# Tuning a minibinder against a Bacteroides DUF4248 protein

The target is a DUF4248 domain-containing protein from Bacteroides.

Target sequence: MEEKFKPKSYSKTELSRKYNPHLCDRSAQRTLMKWIEHNKELSEQLICTGFSKMDRLFTPRQVQLIVSFLGEP

Starting binder: GEEEDENLTAEEIKRKLREVKREMKRLRREYIAKKAAGGGKDDDEEEERYIDKLVSIKARYMKLRKKLRKLS

In silico complex, binder last:
């Protein structure tokens, strides 16, 4: 399996599942958000892209930004 | 690695990144095994402990990646 992670739009749930497929949706989302919040630089850059807790999707730019800090799932 | 931010090479940082990834995989396997042994029931304290370890390890991962970017 040599497919690369595709930098497209993902829902919070989808991206969280890719990082932690063994956790339930709630816990996987909590973990992803904790990783983001732990890194002030990533958090600040996400806010600058218009990130909102009410959005269900990450834009392709937001996904690329997250992956650049966290690494590919 | 107790190296005090001396002249870490890119290769040394990449090796540390591989070690962090292996450790995260090991923690995942251990957590899955514990959950299966406990009958698959939710154990909020055990899960929270696991998540805290994941947060700590990912933080180390991100610091190493930042160091690697600075060497570029």
């Amino acid at each position: 399996m040599e497919e690369k992670f595709k930098p497209k739009s993902y829902s919070k749930t989808e991206l969280s599942r890719k990082y932690n497929p063994h956790l339930c949706d709630r816990s996987a989302q909590r973990t992803l958000m904790k990783w983001i919040e732990h890194n002030k630089e990533l958090s600040e850059q996400l806010i600058c892209t218009g990130f909102s807790k009410m959005d269900r999707l990450f834009t392709p730019r937001q996904v690329q930004l997250i992956v650049s800090f966290l690494g590919e799932p | 690695g107790e190296e005090e931010d001396e002249n870490l090479t890119a290769e040394e940082i990449k090796r540390k990144l591989r070690e962090v990834k292996r450790e995260m995989k090991r923690l995942r396997r251990e957590y899955i095994a514990k959950k299966a042994a406990g009958g698959g029931k939710d154990d909020d304290e055990e899960e929270e402990r696991y998540i805290d370890k994941l947060v700590s390890i990912k933080a180390r991962y991100m610091k190493l990646r930042k160091k690697l970017r600075k060497l570029s």

Every structure and binding effect here is a computer prediction, not a measurement.

## Trial 1

Q: The binder's Arg28 touches target Tyr19 and His22, Ile51 grazes the helix around target Thr31, and Leu54's backbone hydrogen-bonds to target Trp35. What follows from mutating arginine 28 to tyrosine, isoleucine 51 to valine and leucine 54 to glutamine?

A: The modelled interaction gets much weaker, with no reliable pose. Polar glutamine may be unwelcome beside Trp35, though any of the mutations could be responsible.

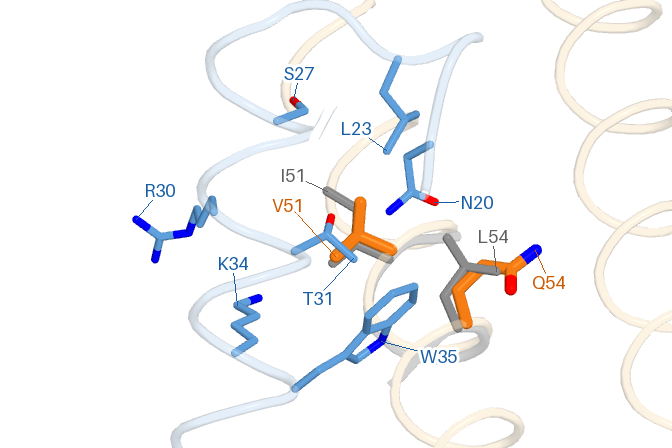
Isoleucine 51 to valine and leucine 54 to glutamine near target Thr31 and Trp35, with old side chains gray, new ones orange and target residues blue. Each close-up shows one of several predicted models, with close polar atoms joined by dashes; a bond that most other predictions lack is treated as absent in the text.

## Trial 2

Q: Glu47 hydrogen-bonds to target Ser27. Lys58 lies against target Trp35 and Leu70, hydrogen-bonding to the latter's backbone, and Tyr61 covers target Leu70 and Gly71. How about glutamate 47 to asparagine, lysine 58 to leucine and tyrosine 61 to serine?

A: The modelled interaction weakens sharply, and placement becomes uncertain. Leucine lacks lysine's hydrogen-bonding tip and serine offers little surface, probably loosening the hold on Leu70.

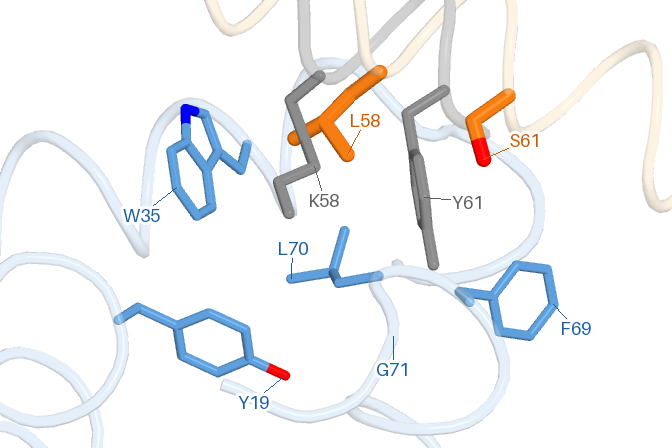
Lysine 58 to leucine and tyrosine 61 to serine, with target Trp35, Leu70 and Gly71.

## Trial 3

Q: Tyr50 hydrogen-bonds to target His22 and rests against it and Leu23. What do tyrosine 50 to histidine and, away from the contacts, isoleucine 13 to threonine and lysine 70 to alanine do?

A: The modelled interaction gets stronger, and all three mutations enter the parent sequence. His50 keeps the hydrogen bond but loses the packing, while Leu54 settles against target Thr31. A smaller ring may let the helix sit closer, but no mutation is tested alone.

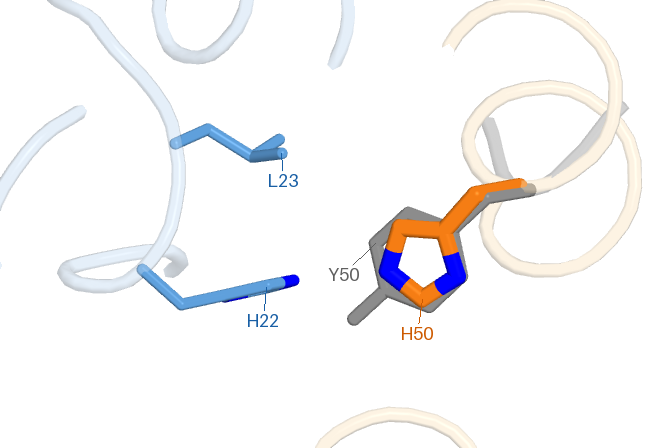
Tyrosine 50 to histidine beside target His22 and Leu23.

## Trial 4

Q: Glu47 meets target Ser27, Glu48 forms salt bridges with target Arg30 and Lys34, and Val55 nestles against target Lys34, Trp35 and His38. What about glutamate 47 to glutamine, glutamate 48 to aspartate and valine 55 to phenylalanine?

A: The result is a weaker modelled interaction. Gln47 only brushes Ser27, and Asp48 loses both bridges, although Asp52 picks up Lys34. Phe55 keeps valine's partners, but Leu54 loses its contacts, suggesting that the ring nudges the helix away.

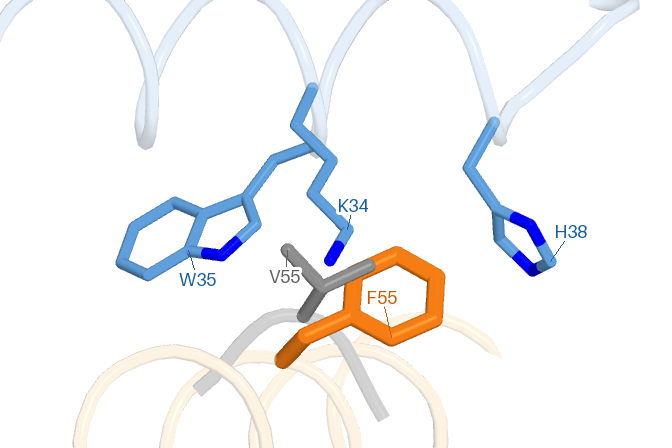
Valine 55 to phenylalanine among target Lys34, Trp35 and His38.

## Trial 5

Q: Arg28 and Ile32, on the second helix, lean on target His22, and Glu47 binds target Ser27. What comes of arginine 28 to histidine, isoleucine 32 to phenylalanine and glutamate 47 to glutamine?

A: The modelled interaction is far weaker. His28 and Gln47 keep their partners, while Phe32 hardly reaches His22. Such modest changes don't explain the drop.

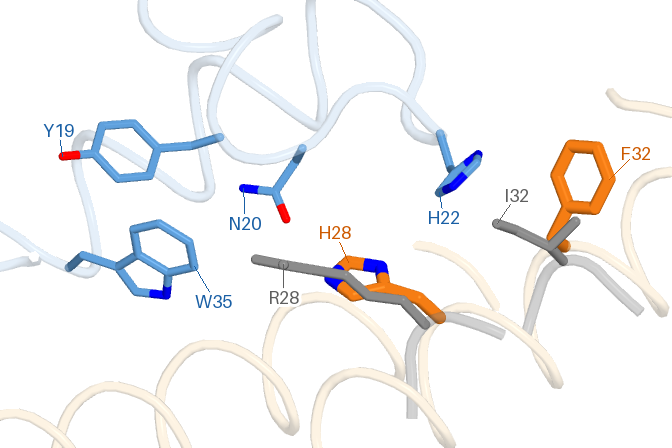
Arginine 28 to histidine and isoleucine 32 to phenylalanine near target His22.

## Trial 6

Q: Arg28 touches target His22, Tyr61 covers target Leu70 and Gly71, and Arg65 touches Gly71 and hydrogen-bonds to target Ser68's backbone. How do arginine 28 to tyrosine, tyrosine 61 to phenylalanine and arginine 65 to alanine fare?

A: They weaken the modelled interaction. Tyr28 adds a hydrogen bond to target Asn20 and Phe61 preserves the packing, so the likeliest cost is Ala65, which reaches nothing.

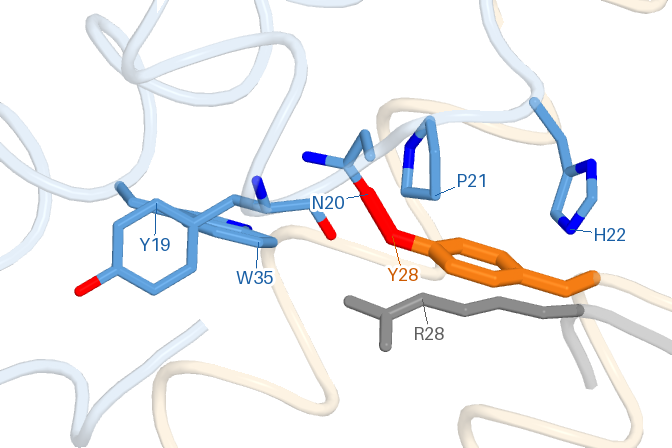
Arginine 28 to tyrosine beside target Asn20 and His22.

## Trial 7

Q: Tyr31 rests on target Leu23, Glu48 pairs with target Arg30 and Lys34, and Tyr61 covers target Leu70. What happens with tyrosine 31 to tryptophan, glutamate 48 to tyrosine and tyrosine 61 to serine?

A: The modelled interaction gets much weaker. Trp31 shifts to target His22, Tyr48 hydrogen-bonds to Arg30 without offering a charge, and Ser61 loses contact. Arg65's hydrogen bond goes too, so both ends of the interface probably suffer.

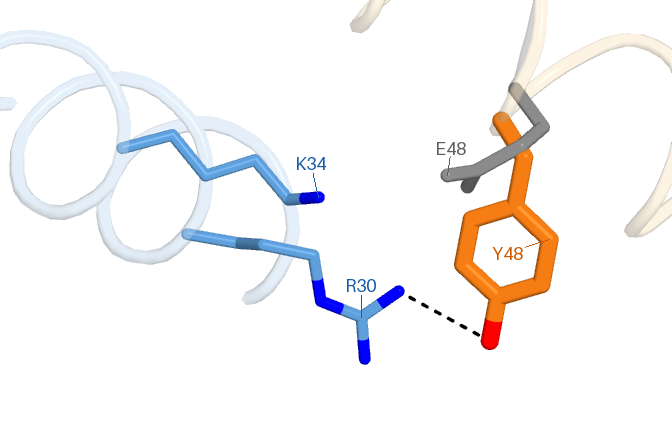
Glutamate 48 to tyrosine facing target Arg30 and Lys34.

## Trial 8

Q: Consider arginine 28 to lysine at target His22, glutamate 48 to proline at target Arg30 and Lys34, and tyrosine 61 to phenylalanine at target Leu70. What results?

A: A far weaker modelled interaction, without a dependable pose. Proline is the main suspect, since it removes the charge and tends to disrupt helices.

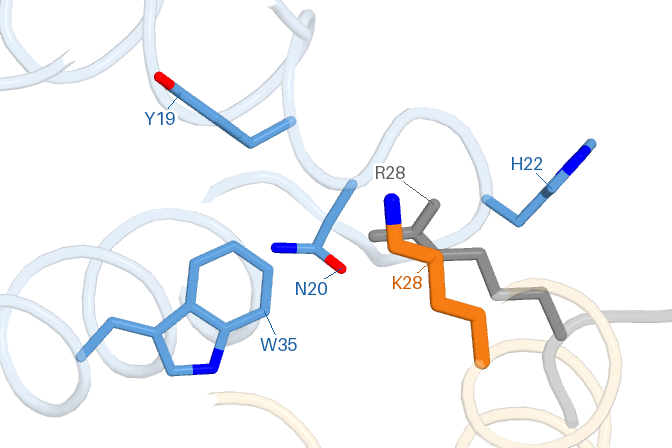
Arginine 28 to lysine near target Tyr19, Asn20 and His22.

## Trial 9

Q: Tyr31 touches target Leu23, Glu47 target Ser27, and Glu48 target Arg30 and Lys34. What about tyrosine 31 to valine, glutamate 47 to tyrosine and glutamate 48 to aspartate?

A: The modelled interaction weakens greatly, leaving the binder's position unresolved. Aspartate keeps the charge but, as trial 4 suggests, may lack the reach.

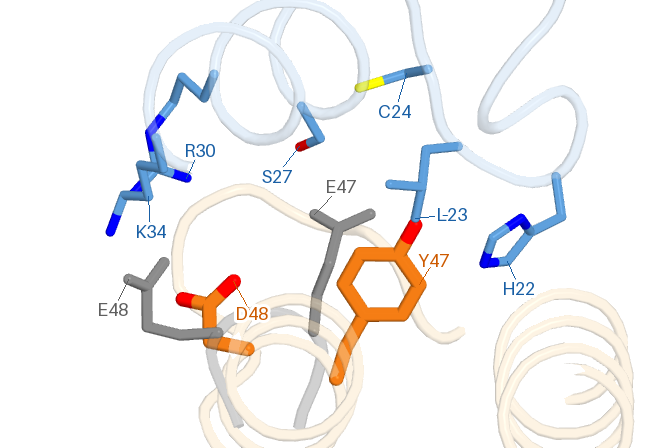
Glutamate 47 to tyrosine and glutamate 48 to aspartate, overlaid on the parent's pose near target Ser27, Arg30 and Lys34.

## Trial 10

Q: Glu48 bridges to target Arg30 and Lys34, Tyr61 covers target Leu70, and Arg69 hydrogen-bonds to target Ser68's backbone. What follows from glutamate 48 to methionine, tyrosine 61 to leucine and arginine 69 to glutamate?

A: The modelled interaction gets weaker. Met48 merely lies against Arg30, Leu61 and Glu69 lose contact, and Met62 and Arg65 also shed contacts. New ones, Met24 with target Trp35 and Asp44 with target Arg26, apparently fail to compensate.

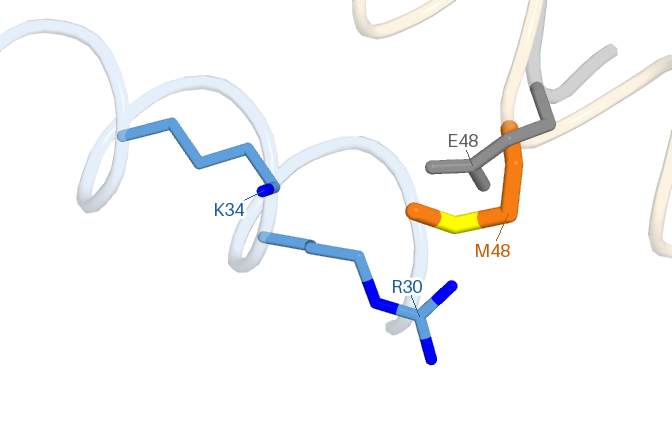
Glutamate 48 to methionine beside target Arg30 and Lys34.

## Trial 11

Q: Leu54 meets target Thr31 and Trp35, Ala59 target His38, and Tyr61 target Leu70 and Gly71. How do leucine 54 to valine, alanine 59 to arginine and tyrosine 61 to arginine perform?

A: The modelled interaction is much weaker, and no trustworthy pose emerges. Two new charges at packing positions may be costly, and valine suits helices less well than leucine.

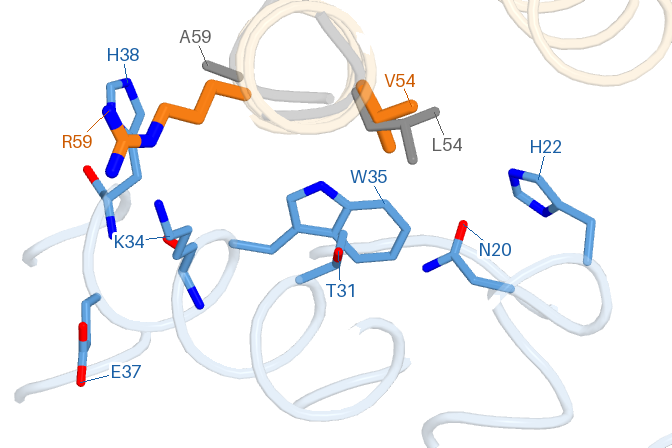
Leucine 54 to valine and alanine 59 to arginine, overlaid on the parent's pose near target Thr31, Trp35 and His38.

## Trial 12

Q: Ile32 touches target His22, Ile51 target Ser27 and Lys34, and Lys58 target Trp35 and Leu70. What comes of isoleucine 32 to arginine, isoleucine 51 to alanine and lysine 58 to glycine?

A: They leave the modelled interaction far weaker. Arg32 still meets His22, but Ala51 and Gly58 only graze the target. Lost bulk at the centre probably outweighs fresh contacts from Glu47 and Val55.

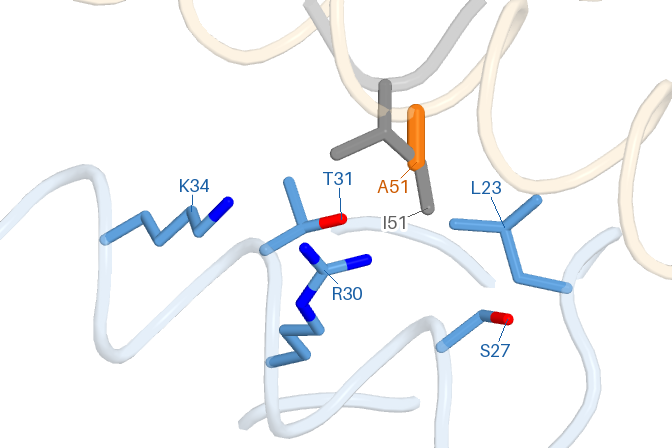
Isoleucine 51 to alanine near target Ser27, Thr31 and Lys34.

## Trial 13

Q: Ala59 sits against target His38. What happens with alanine 59 to methionine, plus glycine 38 to alanine and lysine 67 to arginine, both outside the contacts?

A: The modelled interaction strengthens, and the parent sequence takes all three. Met59 stays on His38, while Glu48 loses its bridge to target Lys34. Methionine may cover the ring more fully, and Ala38 may steady the second helix, but their shares can't be separated.

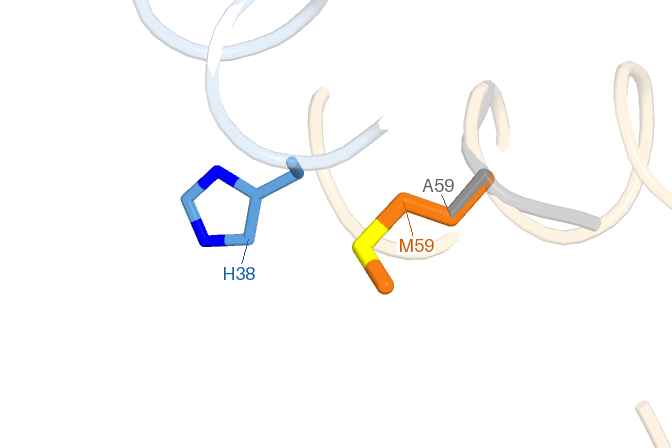
Alanine 59 to methionine against target His38.

## Trial 14

Q: Asp5, Lys14 and Met24 have no lasting contact with the target. What do aspartate 5 to tyrosine, lysine 14 to arginine and methionine 24 to glutamate do?

A: The modelled interaction is about the same, so the parent sequence stays. Glu24 skims target Trp35, and Glu48 regains target Lys34, suggesting that this bridge matters little.

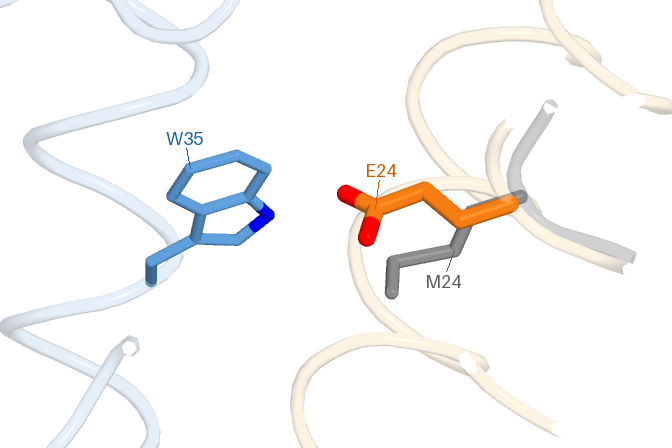
Methionine 24 to glutamate near target Trp35.

## Trial 15

Q: Arg28 leans on target His22. What about arginine 28 to lysine, with lysine 16 to arginine and lysine 63 to alanine outside the contacts?

A: The modelled interaction hardly changes, and none is kept. Lys28 retains His22 and adds hydrogen bonds to target Asn20 and Tyr19's backbone. Either long, positive side chain seems acceptable, which further implicates proline in trial 8.

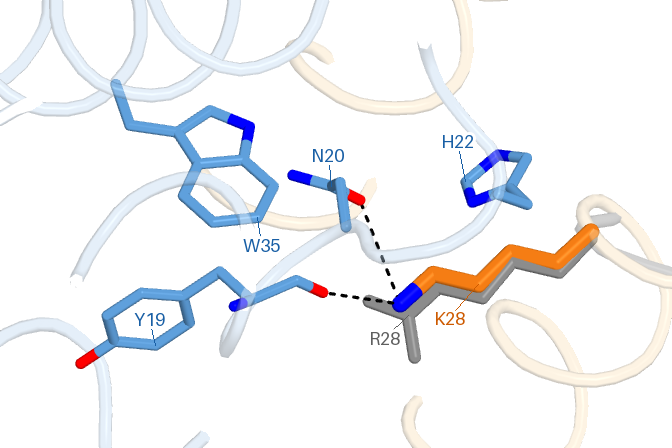
Arginine 28 to lysine with target Tyr19, Asn20 and His22.

## Trial 16

Q: Glu47 binds target Ser27, Lys58 spans target Trp35 and Leu70, and Met62 fits against target Asn39, Phe69 and Leu70. How do glutamate 47 to lysine, lysine 58 to tryptophan and methionine 62 to isoleucine fare?

A: The modelled interaction gets far weaker, with no settled pose. Rigid or branched replacements may fit poorly where flexible chains lay, and Lys47 brings positive charge near target Arg30.

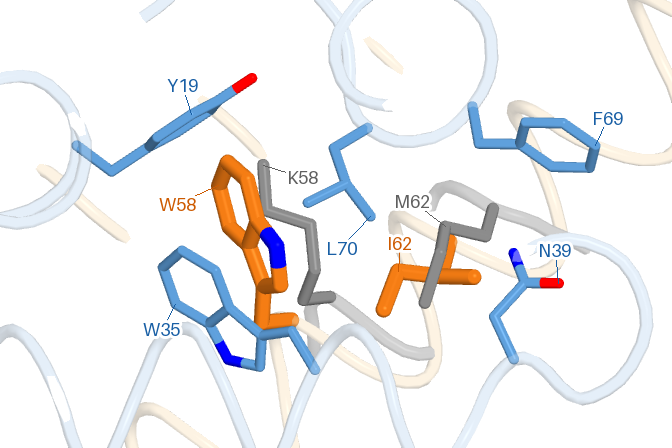
Lysine 58 to tryptophan and methionine 62 to isoleucine among target Trp35, Asn39, Phe69 and Leu70.

## Trial 17

Q: Ile51 rests on target Lys34, Tyr61 covers target Leu70, and Lys66 pairs with target Glu41. What results from isoleucine 51 to arginine, tyrosine 61 to glutamine and lysine 66 to arginine?

A: The modelled interaction weakens. Arg66 keeps its salt bridge, but Gln61 scarcely reaches Leu70. Arg51 gains packing yet sits close to target Arg30, which loses its bridge to Glu48, so charge repulsion probably contributes.

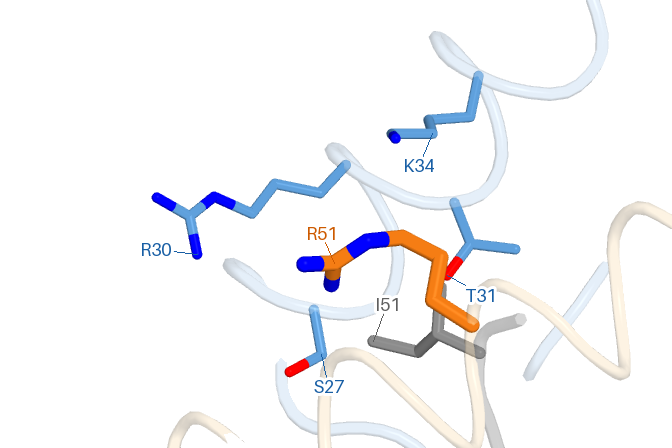
Isoleucine 51 to arginine beside target Arg30, Thr31 and Lys34.

## Trial 18

Q: Arg28 touches target His22, Val55 target Lys34, Trp35 and His38, and Lys58 target Trp35 and Leu70. What about arginine 28 to alanine, valine 55 to arginine and lysine 58 to leucine?

A: The modelled interaction is much weaker, and the pose is uncertain. Arg55 would crowd a like charge on Lys34, and Leu58 cannot supply lysine's hydrogen bond.

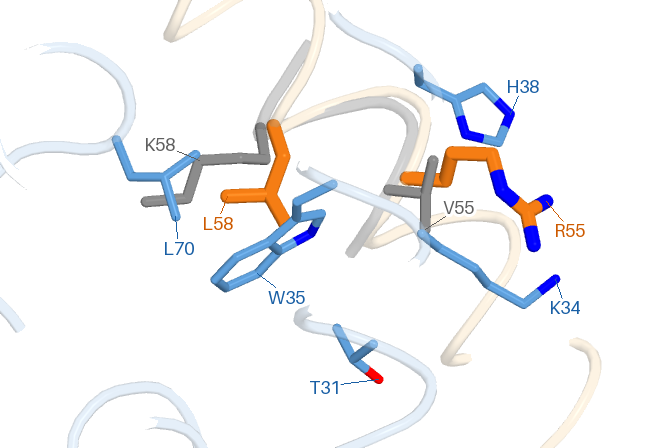
Valine 55 to arginine and lysine 58 to leucine, overlaid on the parent's pose near target Lys34, Trp35 and Leu70.

## What this target wants

The best design carries the mutations from trials 3 and 13. Its modelled interaction is stronger than the starting binder's, with a confidently predicted interface.

Final sequence: GEEEDENLTAEETKRKLREVKREMKRLRREYIAKKAAAGGKDDDEEEERHIDKLVSIKMRYMKLRKRLRALS

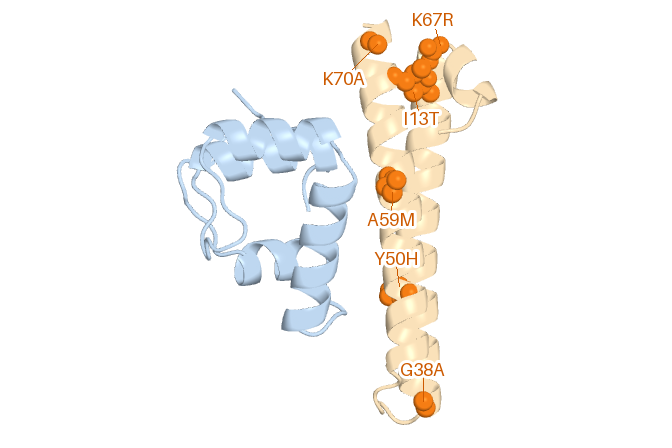
The final complex, with the target pale blue, the binder pale orange and side chains that differ from the start as orange spheres.

Mutations always came in groups, so these preferences are inferences. The predictions favor nonpolar Ile51, Leu54, Val55 and Met59 along the target helix from Thr31 to His38. Around target Leu70, they favor slender Lys58 with its hydrogen-bonding tip, flexible Met62 and an aromatic ring at 61. Every trial that changes Lys58 or Tyr61 weakens the modelled interaction.

At the edges, they favor full-length glutamates at 47 and 48 facing target Ser27 and Arg30, Arg65 reaching target Ser68's backbone, and a positive charge at 66 for target Glu41. Target His22 is well served by His50, Ile32 and arginine or lysine at 28.

The predictions argue against new positive charges near target Arg30 and Lys34, proline or glycine in the third helix, bulky side chains at 55, and trimming the central ones.